User: The target is the Listeria protein Lin1768: MKNSIDYIKTVQNVKRFFEEFQYLVFLLGPRNKIQLNSEGIVEKKLITDDSSDITAIGKLVQLYTEILNTMKPLHRFILIKCYIDKQKDIATMMELPYEIAQFKRIKKQAVLSLAEELEIIVEKN

The starting minibinder is: MGNEIFLKTLVGGLKLAKKKADPDHARRIQELIDATQEILRTKTAEEISDADVARIMRFFAEVFVN

Computed backbone of the complex, before any changes:
């Protein structure tokens, strides 16, 4: 029998993932930030050039950064703007050549794609 | 609270790291995946303790830092 996805609960898991990811980055140094660079690639922007790669937290942050960077650039852009930058959907939509219905569809695809990679999709039933 | 989701997302990242790793490192990563999934398989979300997470993160450090 085919299971349907509980999108609301899956979004909640994706939000929690981003909150945890930001916290791990904060633990590496309170001035560290997650951002898109000019090429649309997610990077941990170090305000200081410390040796974060030699700690377990640094390695974990690197792992999550790599997951995000395997995603389609458009999906990555939307997720970072919405869940890291906390930008309202309308403002994010206006940076893109899509109307609201298309934007909402693409955002849903981005959330589900990330949730699948992180194995945090919630199924109904 | 967030312990189950943390361990699940860790497994996702570990599977990606395993795909990129040489055979010896991949074997150690798989051992960590197996240990993490055993916790997820045998405990409910409410039963997964901070001690469980700390133990997994110590193992993670052994695999990735050393």
């Amino acid at each position: 029998m085919k299971n349907s996805i509980d999108y609301i609960k899956t979004v909640q898991n994706v939000k929690r993932f981003f909150e945890e990811f930001q916290y791990l980055v904060f633990l590496l140094g309170p001035r560290n930030k997650i951002q898109l660079n000019s090429e649309g690639i997610v990077e941990k922007k170090l305000i200081t050039d410390d040796s974060s790669d030699i700690t377990a937290i640094g390695k974990l942050v690197q792992l999550y950064t790599e997951i995000l960077n395997t995603m389609k650039p458009l999906h990555r852009f939307i997720l970072i703007k919405c869940y890291i930058d906390k930008q309202k959907d309308i403002a994010t939509m206006m940076e893109l050549p899509y109307e609201i219905a298309q934007f909402k569809r693409i955002k849903k695809q981005a959330v589900l794609s990330l949730a699948e990679e992180l194995e945090i999709i919630v199924e109904k039933n | 609270m967030g312990n189950e989701i943390f361990l699940k997302t860790l497994v996702g990242g570990l599977k990606l790291a395993k795909k990129k790793a040489d055979p010896d490192h991949a074997r150690r990563i798989q051992e960590l995946i197996d240990a993490t999934q055993e916790i997820l398989r045998t405990k409910t979300a409410e039963e997964i303790s901070d001690a469980d997470v700390a133990r997994i993160m110590r193992f993670f450090a052994e695999v990735f830092v050393n």

All structures and outcomes here are computed predictions, not experimental measurements.

Might the design with isoleucine in place of Met57 be expected to bind more poorly?

Model: Yes, much poorer binding is expected. Met57, in the binder's third helix, rests against target Leu60, and the variant has no reliable bound arrangement. Isoleucine is also hydrophobic, but its stiffer, branched shape may fit badly.

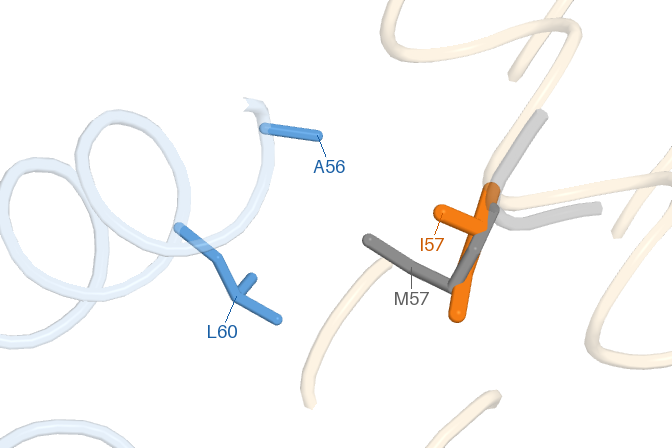
Isoleucine (orange) in place of Met57 (gray), with target Ala56 and Leu60 (blue). Throughout, dashed lines are the polar contacts of just the one model drawn; only those that persist from model to model count as bonds in the text.

User: Is predicted binding gained or reduced with glutamine in place of Leu14?

Model: Greatly reduced. Leu14, in the first helix, only grazes target Leu63, yet the binder's placement becomes uncertain without it. Leucine may support the binder's own packing.

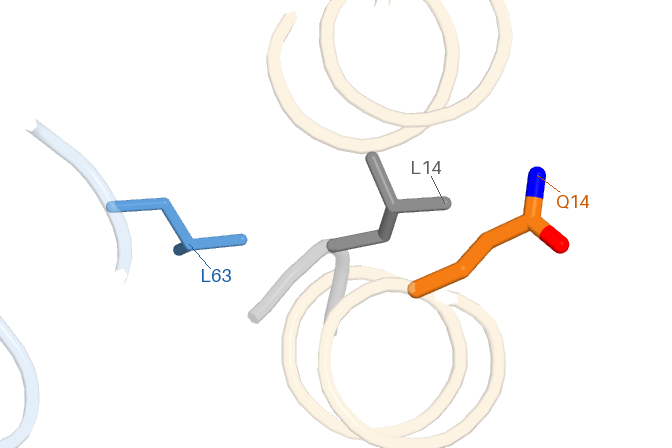
Glutamine in place of Leu14, with target Leu63.

User: Is modelled binding better with phenylalanine in place of Val65, or not?

Model: No, it's far worse. Val65, at the end of the third helix, sits against target Thr55 and Ala56. The variant has no dependable fit, perhaps because the ring is too bulky.

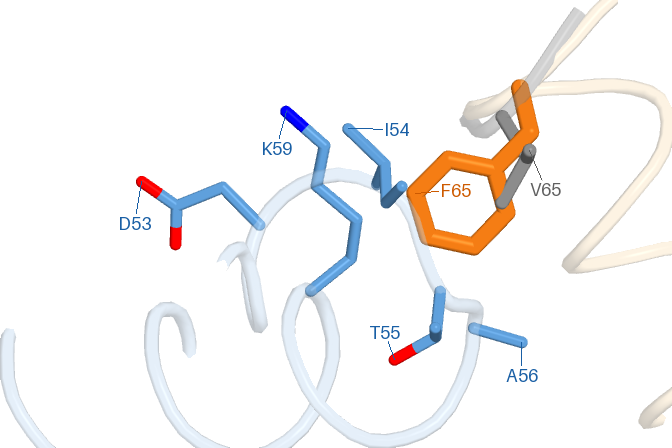
Phenylalanine in place of Val65, overlaid on the template's pose, with target Ile54, Thr55, Ala56 and Lys59.

User: Evaluate the effect on affinity of arginine in place of Gly2 with tyrosine in place of Phe60.

Model: Predicted affinity falls sharply, with no convincing complex. Gly2 has no lasting contact, whereas Phe60 nestles against target Ala56, Lys59 and Leu60. Burying a hydroxyl there could be costly, though either mutation may be responsible.

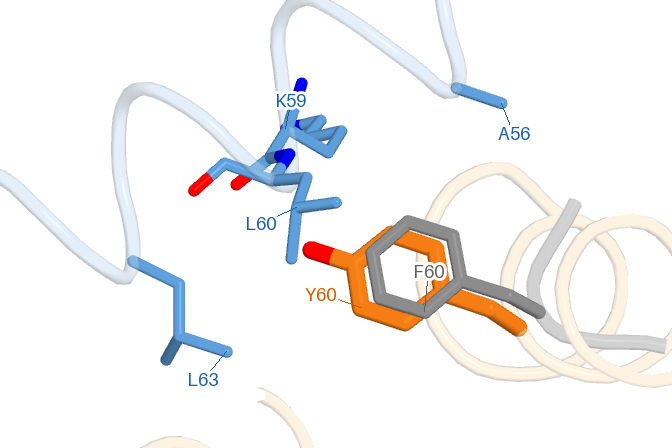
Tyrosine in place of Phe60, with target Ala56, Lys59, Leu60 and Leu63.

User: Would threonine in place of Ile5 improve on the template?

Model: No, a large setback is predicted. Ile5, early in the first helix, meets target Asn13 and Ile120. Smaller, more polar threonine probably covers them less well, and the docking becomes uncertain.

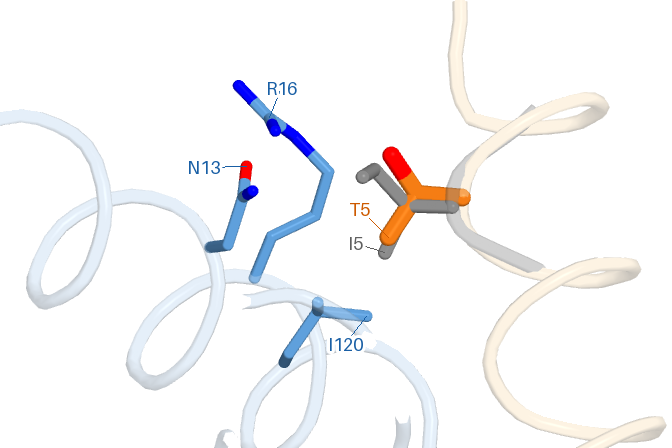
Threonine in place of Ile5, with target Asn13, Arg16 and Ile120.

User: Tighter or looser predicted binding with isoleucine in place of Gly13 and tryptophan in place of Phe60?

Model: Much looser, with no settled placement. Gly13 skims target Leu63 and Ile67, and binder Phe60 already lies against that same helix. Either enlargement could crowd the interface.

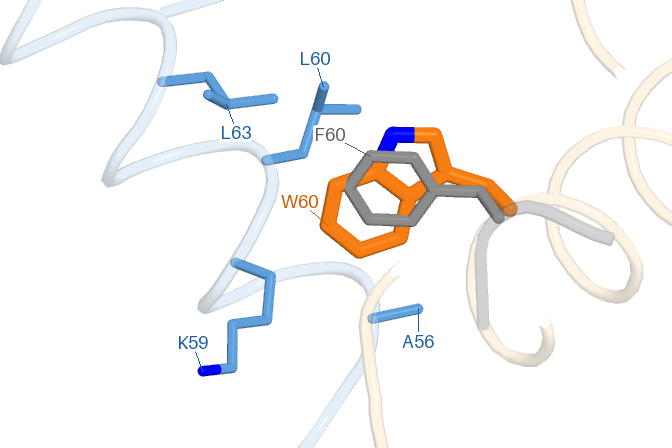
Tryptophan in place of Phe60, with target Ala56, Lys59, Leu60 and Leu63.

User: Might glutamate in place of Phe60 with tyrosine in place of Phe64 be expected to weaken binding?

Model: Yes, far weaker binding is expected, and no clear complex emerges. Both original rings touch target Lys59. Glutamate could in principle pair with that lysine, but probably suits nearby Ala56 and Leu60 poorly. Its effect cannot be separated from the tyrosine's.

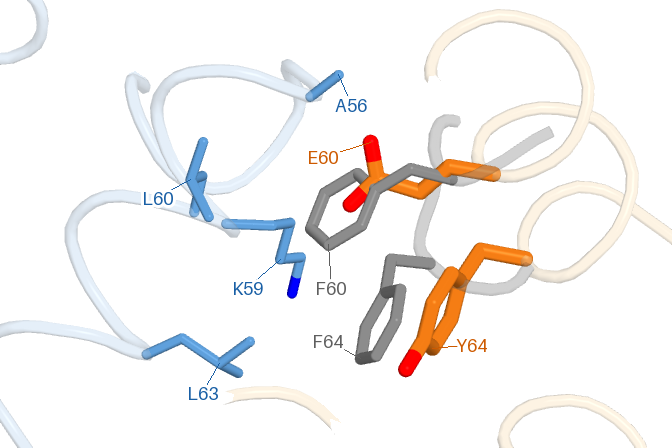
Glutamate in place of Phe60 and tyrosine in place of Phe64, overlaid on the template's pose, with target Ala56, Lys59, Leu60 and Leu63.

User: Is computed binding gained or reduced with arginine in place of Ile5?

Model: Sharply reduced. The packing against target Asn13 and Ile120 gives way to an uncertain arrangement. Together with the threonine result, this suggests a preference for a nonpolar side chain.

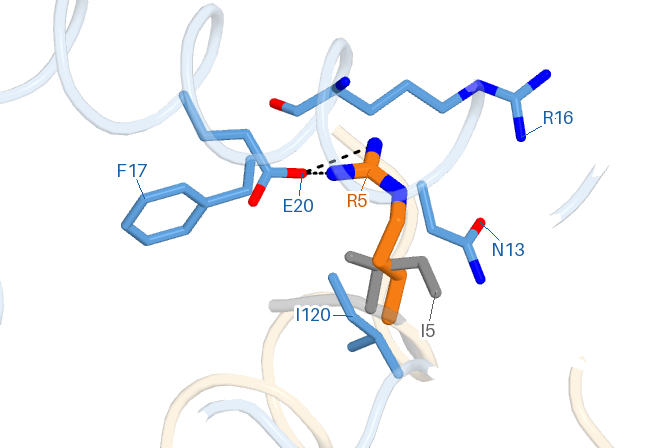
Arginine in place of Ile5, with target Asn13, Arg16, Phe17, Glu20 and Ile120.

User: Is predicted binding better with tyrosine in place of Gly13, or not?

Model: No, it's much worse, and the binder cannot be placed reliably. Glycine's lack of a side chain may allow a close approach to target Leu63 and Ile67, which also fits the design with isoleucine here.

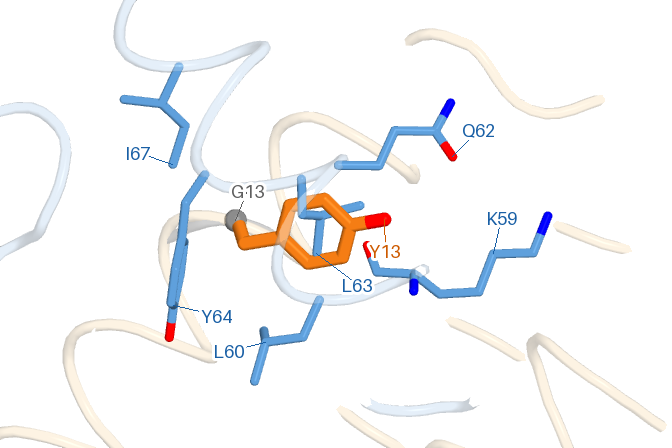
Tyrosine in place of Gly13, overlaid on the template's pose, with target Leu60, Leu63, Tyr64 and Ile67.

User: Evaluate the effect on affinity of methionine in place of Phe64.

Model: Predicted affinity increases, and this design becomes the template. The ring leans on target Lys59, while methionine reaches Leu63 instead. A flexible nonpolar chain plausibly finds a better partner in leucine.

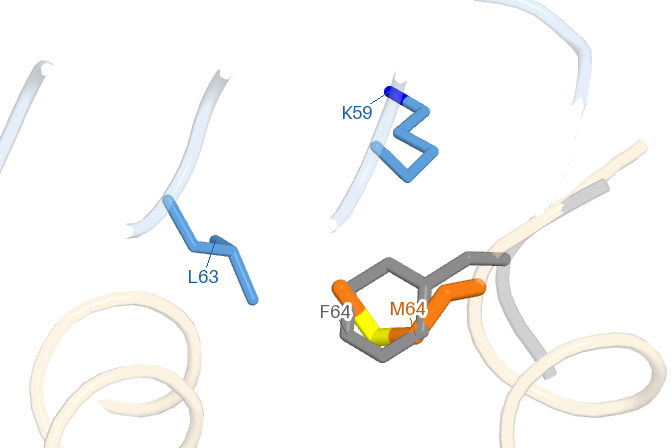
Methionine in place of Phe64, with target Lys59 and Leu63.

User: Would glutamate in place of Ala61 with aspartate in place of Glu62 improve on that template?

Model: Yes, an improvement is predicted, and both carry forward. Ala61 only brushes target Ala56, whereas glutamate settles against it, perhaps through its longer carbon chain. Position 62 has no steady contact before or after, but neither mutation can be credited alone.

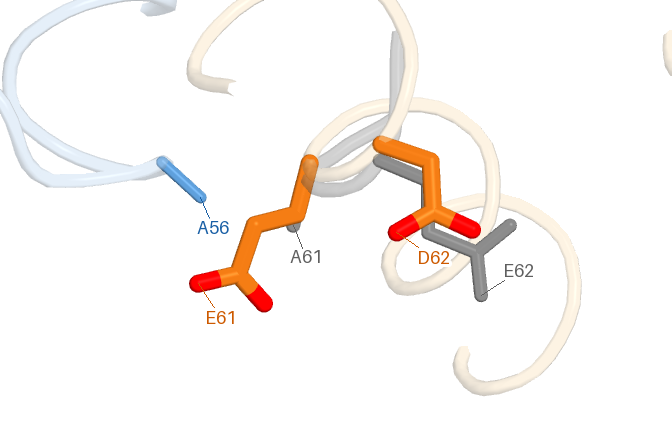
Glutamate in place of Ala61 and aspartate in place of Glu62, with target Ala56.

User: Tighter or looser modelled binding with leucine in place of Lys20 and alanine in place of Val65?

Model: Looser. Leucine loses Lys20's salt bridge to target Glu66, and alanine keeps only some of valine's now light contacts. Binder Leu16 also leaves target Thr70. New contacts from binder Leu10 and Ala17 to target Tyr64 and Leu63 apparently fail to compensate.

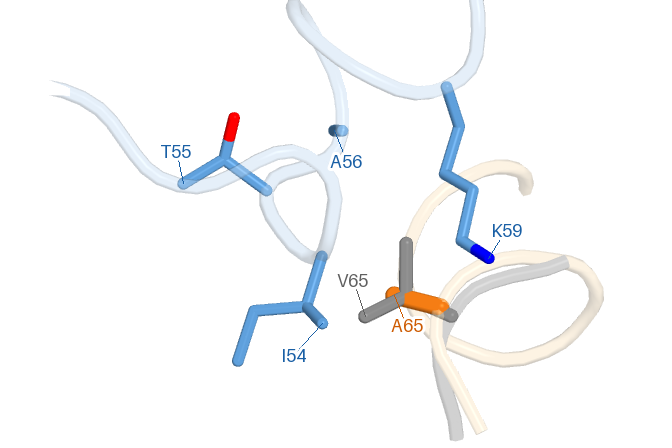
Alanine in place of Val65, with target Ile54, Thr55, Ala56 and Lys59.

User: Might arginine in place of Lys20 with glutamate in place of Phe60 be expected to weaken binding?

Model: Yes, much poorer binding is expected, with no trustworthy arrangement. Arginine could preserve the pairing with target Glu66, so suspicion falls on putting a charge against target Ala56, Leu60 and Leu63. Again, though, the glutamate is not tested alone.

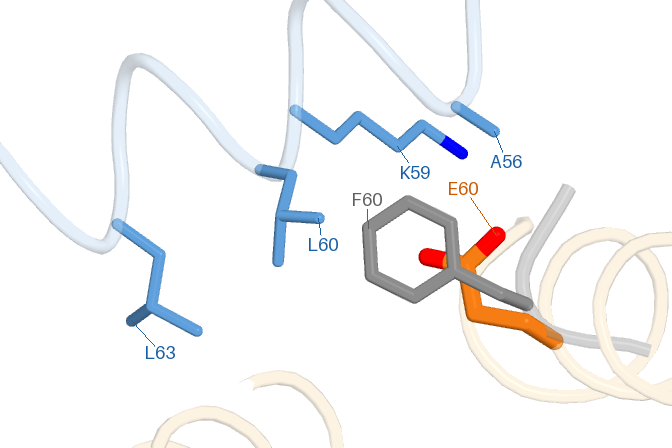
Glutamate in place of Phe60, with target Ala56, Lys59, Leu60 and Leu63.

User: Is predicted binding gained or reduced with valine in place of Gly12?

Model: Gained by a wide margin, making this the template. Glycine hardly reaches target Ile67 and Glu117, while valine fits against both and Leu118, probably filling a largely hydrophobic gap beside the first helix.

Elsewhere, binder Ile5 and Leu14 gain packing against target Arg16 and Leu63, and binder Lys8 hydrogen-bonds to the backbone of target Glu119. These gains seem to outweigh losing contact with target Glu20, a hydrogen bond to its Tyr64 and a salt bridge to its Glu119.

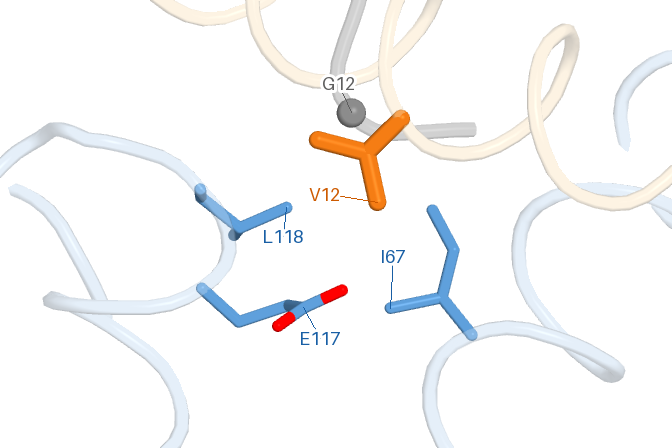
Valine in place of Gly12, with target Ile67, Glu117 and Leu118.

User: Is computed binding better with tryptophan in place of Lys8, or not?

Model: No, it's far worse. Tryptophan trades the hydrogen bond to target Glu119 for packing against Asn13, Arg16 and Ile120, and the binder shifts. Despite some new contacts, its Ile5, Phe6 and Thr9 leave target Asn13, Leu60 and Phe17, respectively. Making room for the ring seems to unseat the first helix.

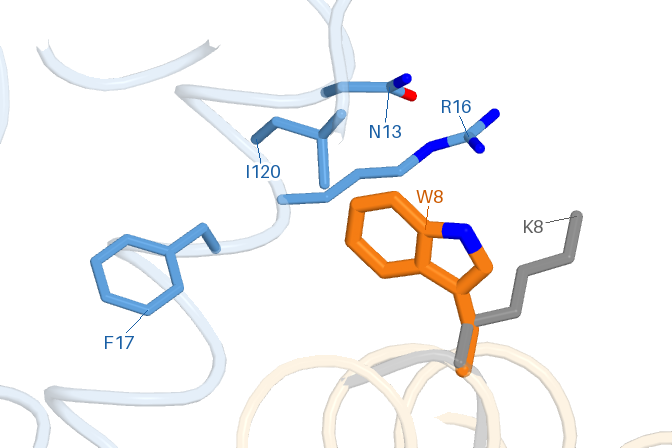
Tryptophan in place of Lys8, with the template overlaid on the new pose and target Asn13, Arg16, Phe17 and Ile120.

User: Evaluate the effect on affinity of asparagine in place of Gly2.

Model: No discernible effect is predicted, so the template stays. Glycine grazes target Glu20. In the variant, asparagine meets target Arg16 and binder Met1 meets that glutamate, but these probably exposed contacts seem to add little.

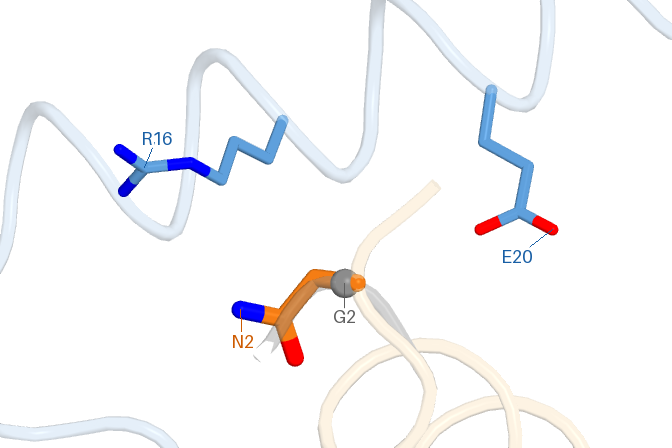
Asparagine in place of Gly2, with target Arg16 and Glu20.

User: Would leucine in place of Phe60 improve on the template?

Model: No, it's predicted to be a lateral change, and phenylalanine stays. Leucine retains target Ala56 and Leu60 but gives up Lys59 and Leu63. Binder Val65 gains target Ile54, while binder Glu61 loses Ala56. Hydrophobic character seems to matter more here than an aromatic ring.

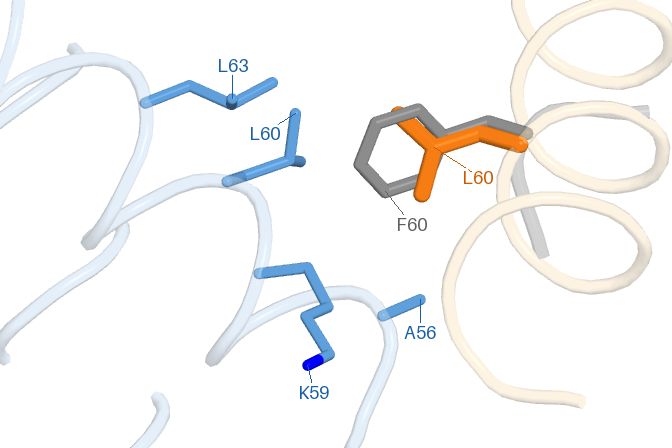
Leucine in place of Phe60, with target Ala56, Lys59, Leu60 and Leu63.

User: Which design is best overall, and what does this target want?

Model: The best has valine in place of Gly12, glutamate in place of Ala61, aspartate in place of Glu62 and methionine in place of Phe64. It is predicted to bind far better than the start, with a confidently modelled interface: MGNEIFLKTLVVGLKLAKKKADPDHARRIQELIDATQEILRTKTAEEISDADVARIMRFFEDVMVN

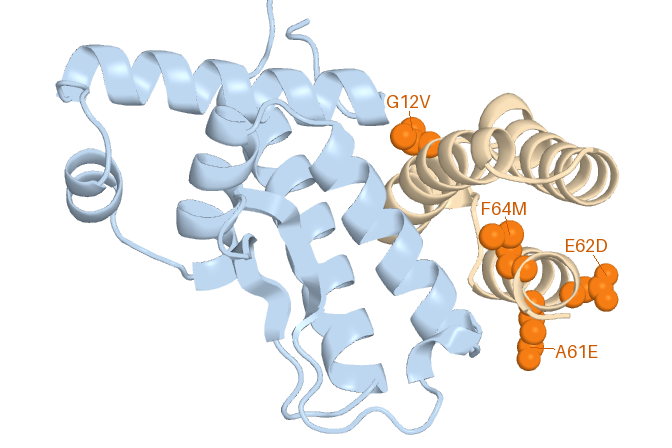
The final complex, with the target pale blue, the binder pale orange and the mutated side chains as orange spheres.

The predictions favor a mostly hydrophobic face spanning two binder helices. On the first, Ile5 meets target Asn13 and Arg16, Phe6 meets Leu60, and Thr9 meets Phe17, Tyr64 and Leu118. Binder Val12 gives the largest gain, beside target Ile67 and Leu118, and binder Leu14 and Leu16 extend the packing. Lysines at 8 and 20 add polar links to target Glu119 and Glu66.

On the third helix, the predictions favor Met57 and either phenylalanine or leucine at 60, all near target Leu60, with compact Val65 beside target Thr55 and Ala56. They also favor the Glu61 and Asp62 pair, and Met64, although its packing against target Leu63 does not persist in the final model.

They disfavor polar residues at binder positions 5 and 14, isoleucine at 57, and large rings at 8, 13 and 65. Adding charge, polarity or bulk at 60, or removing the charge at 20, also looks unfavorable, though that evidence comes only from paired mutations.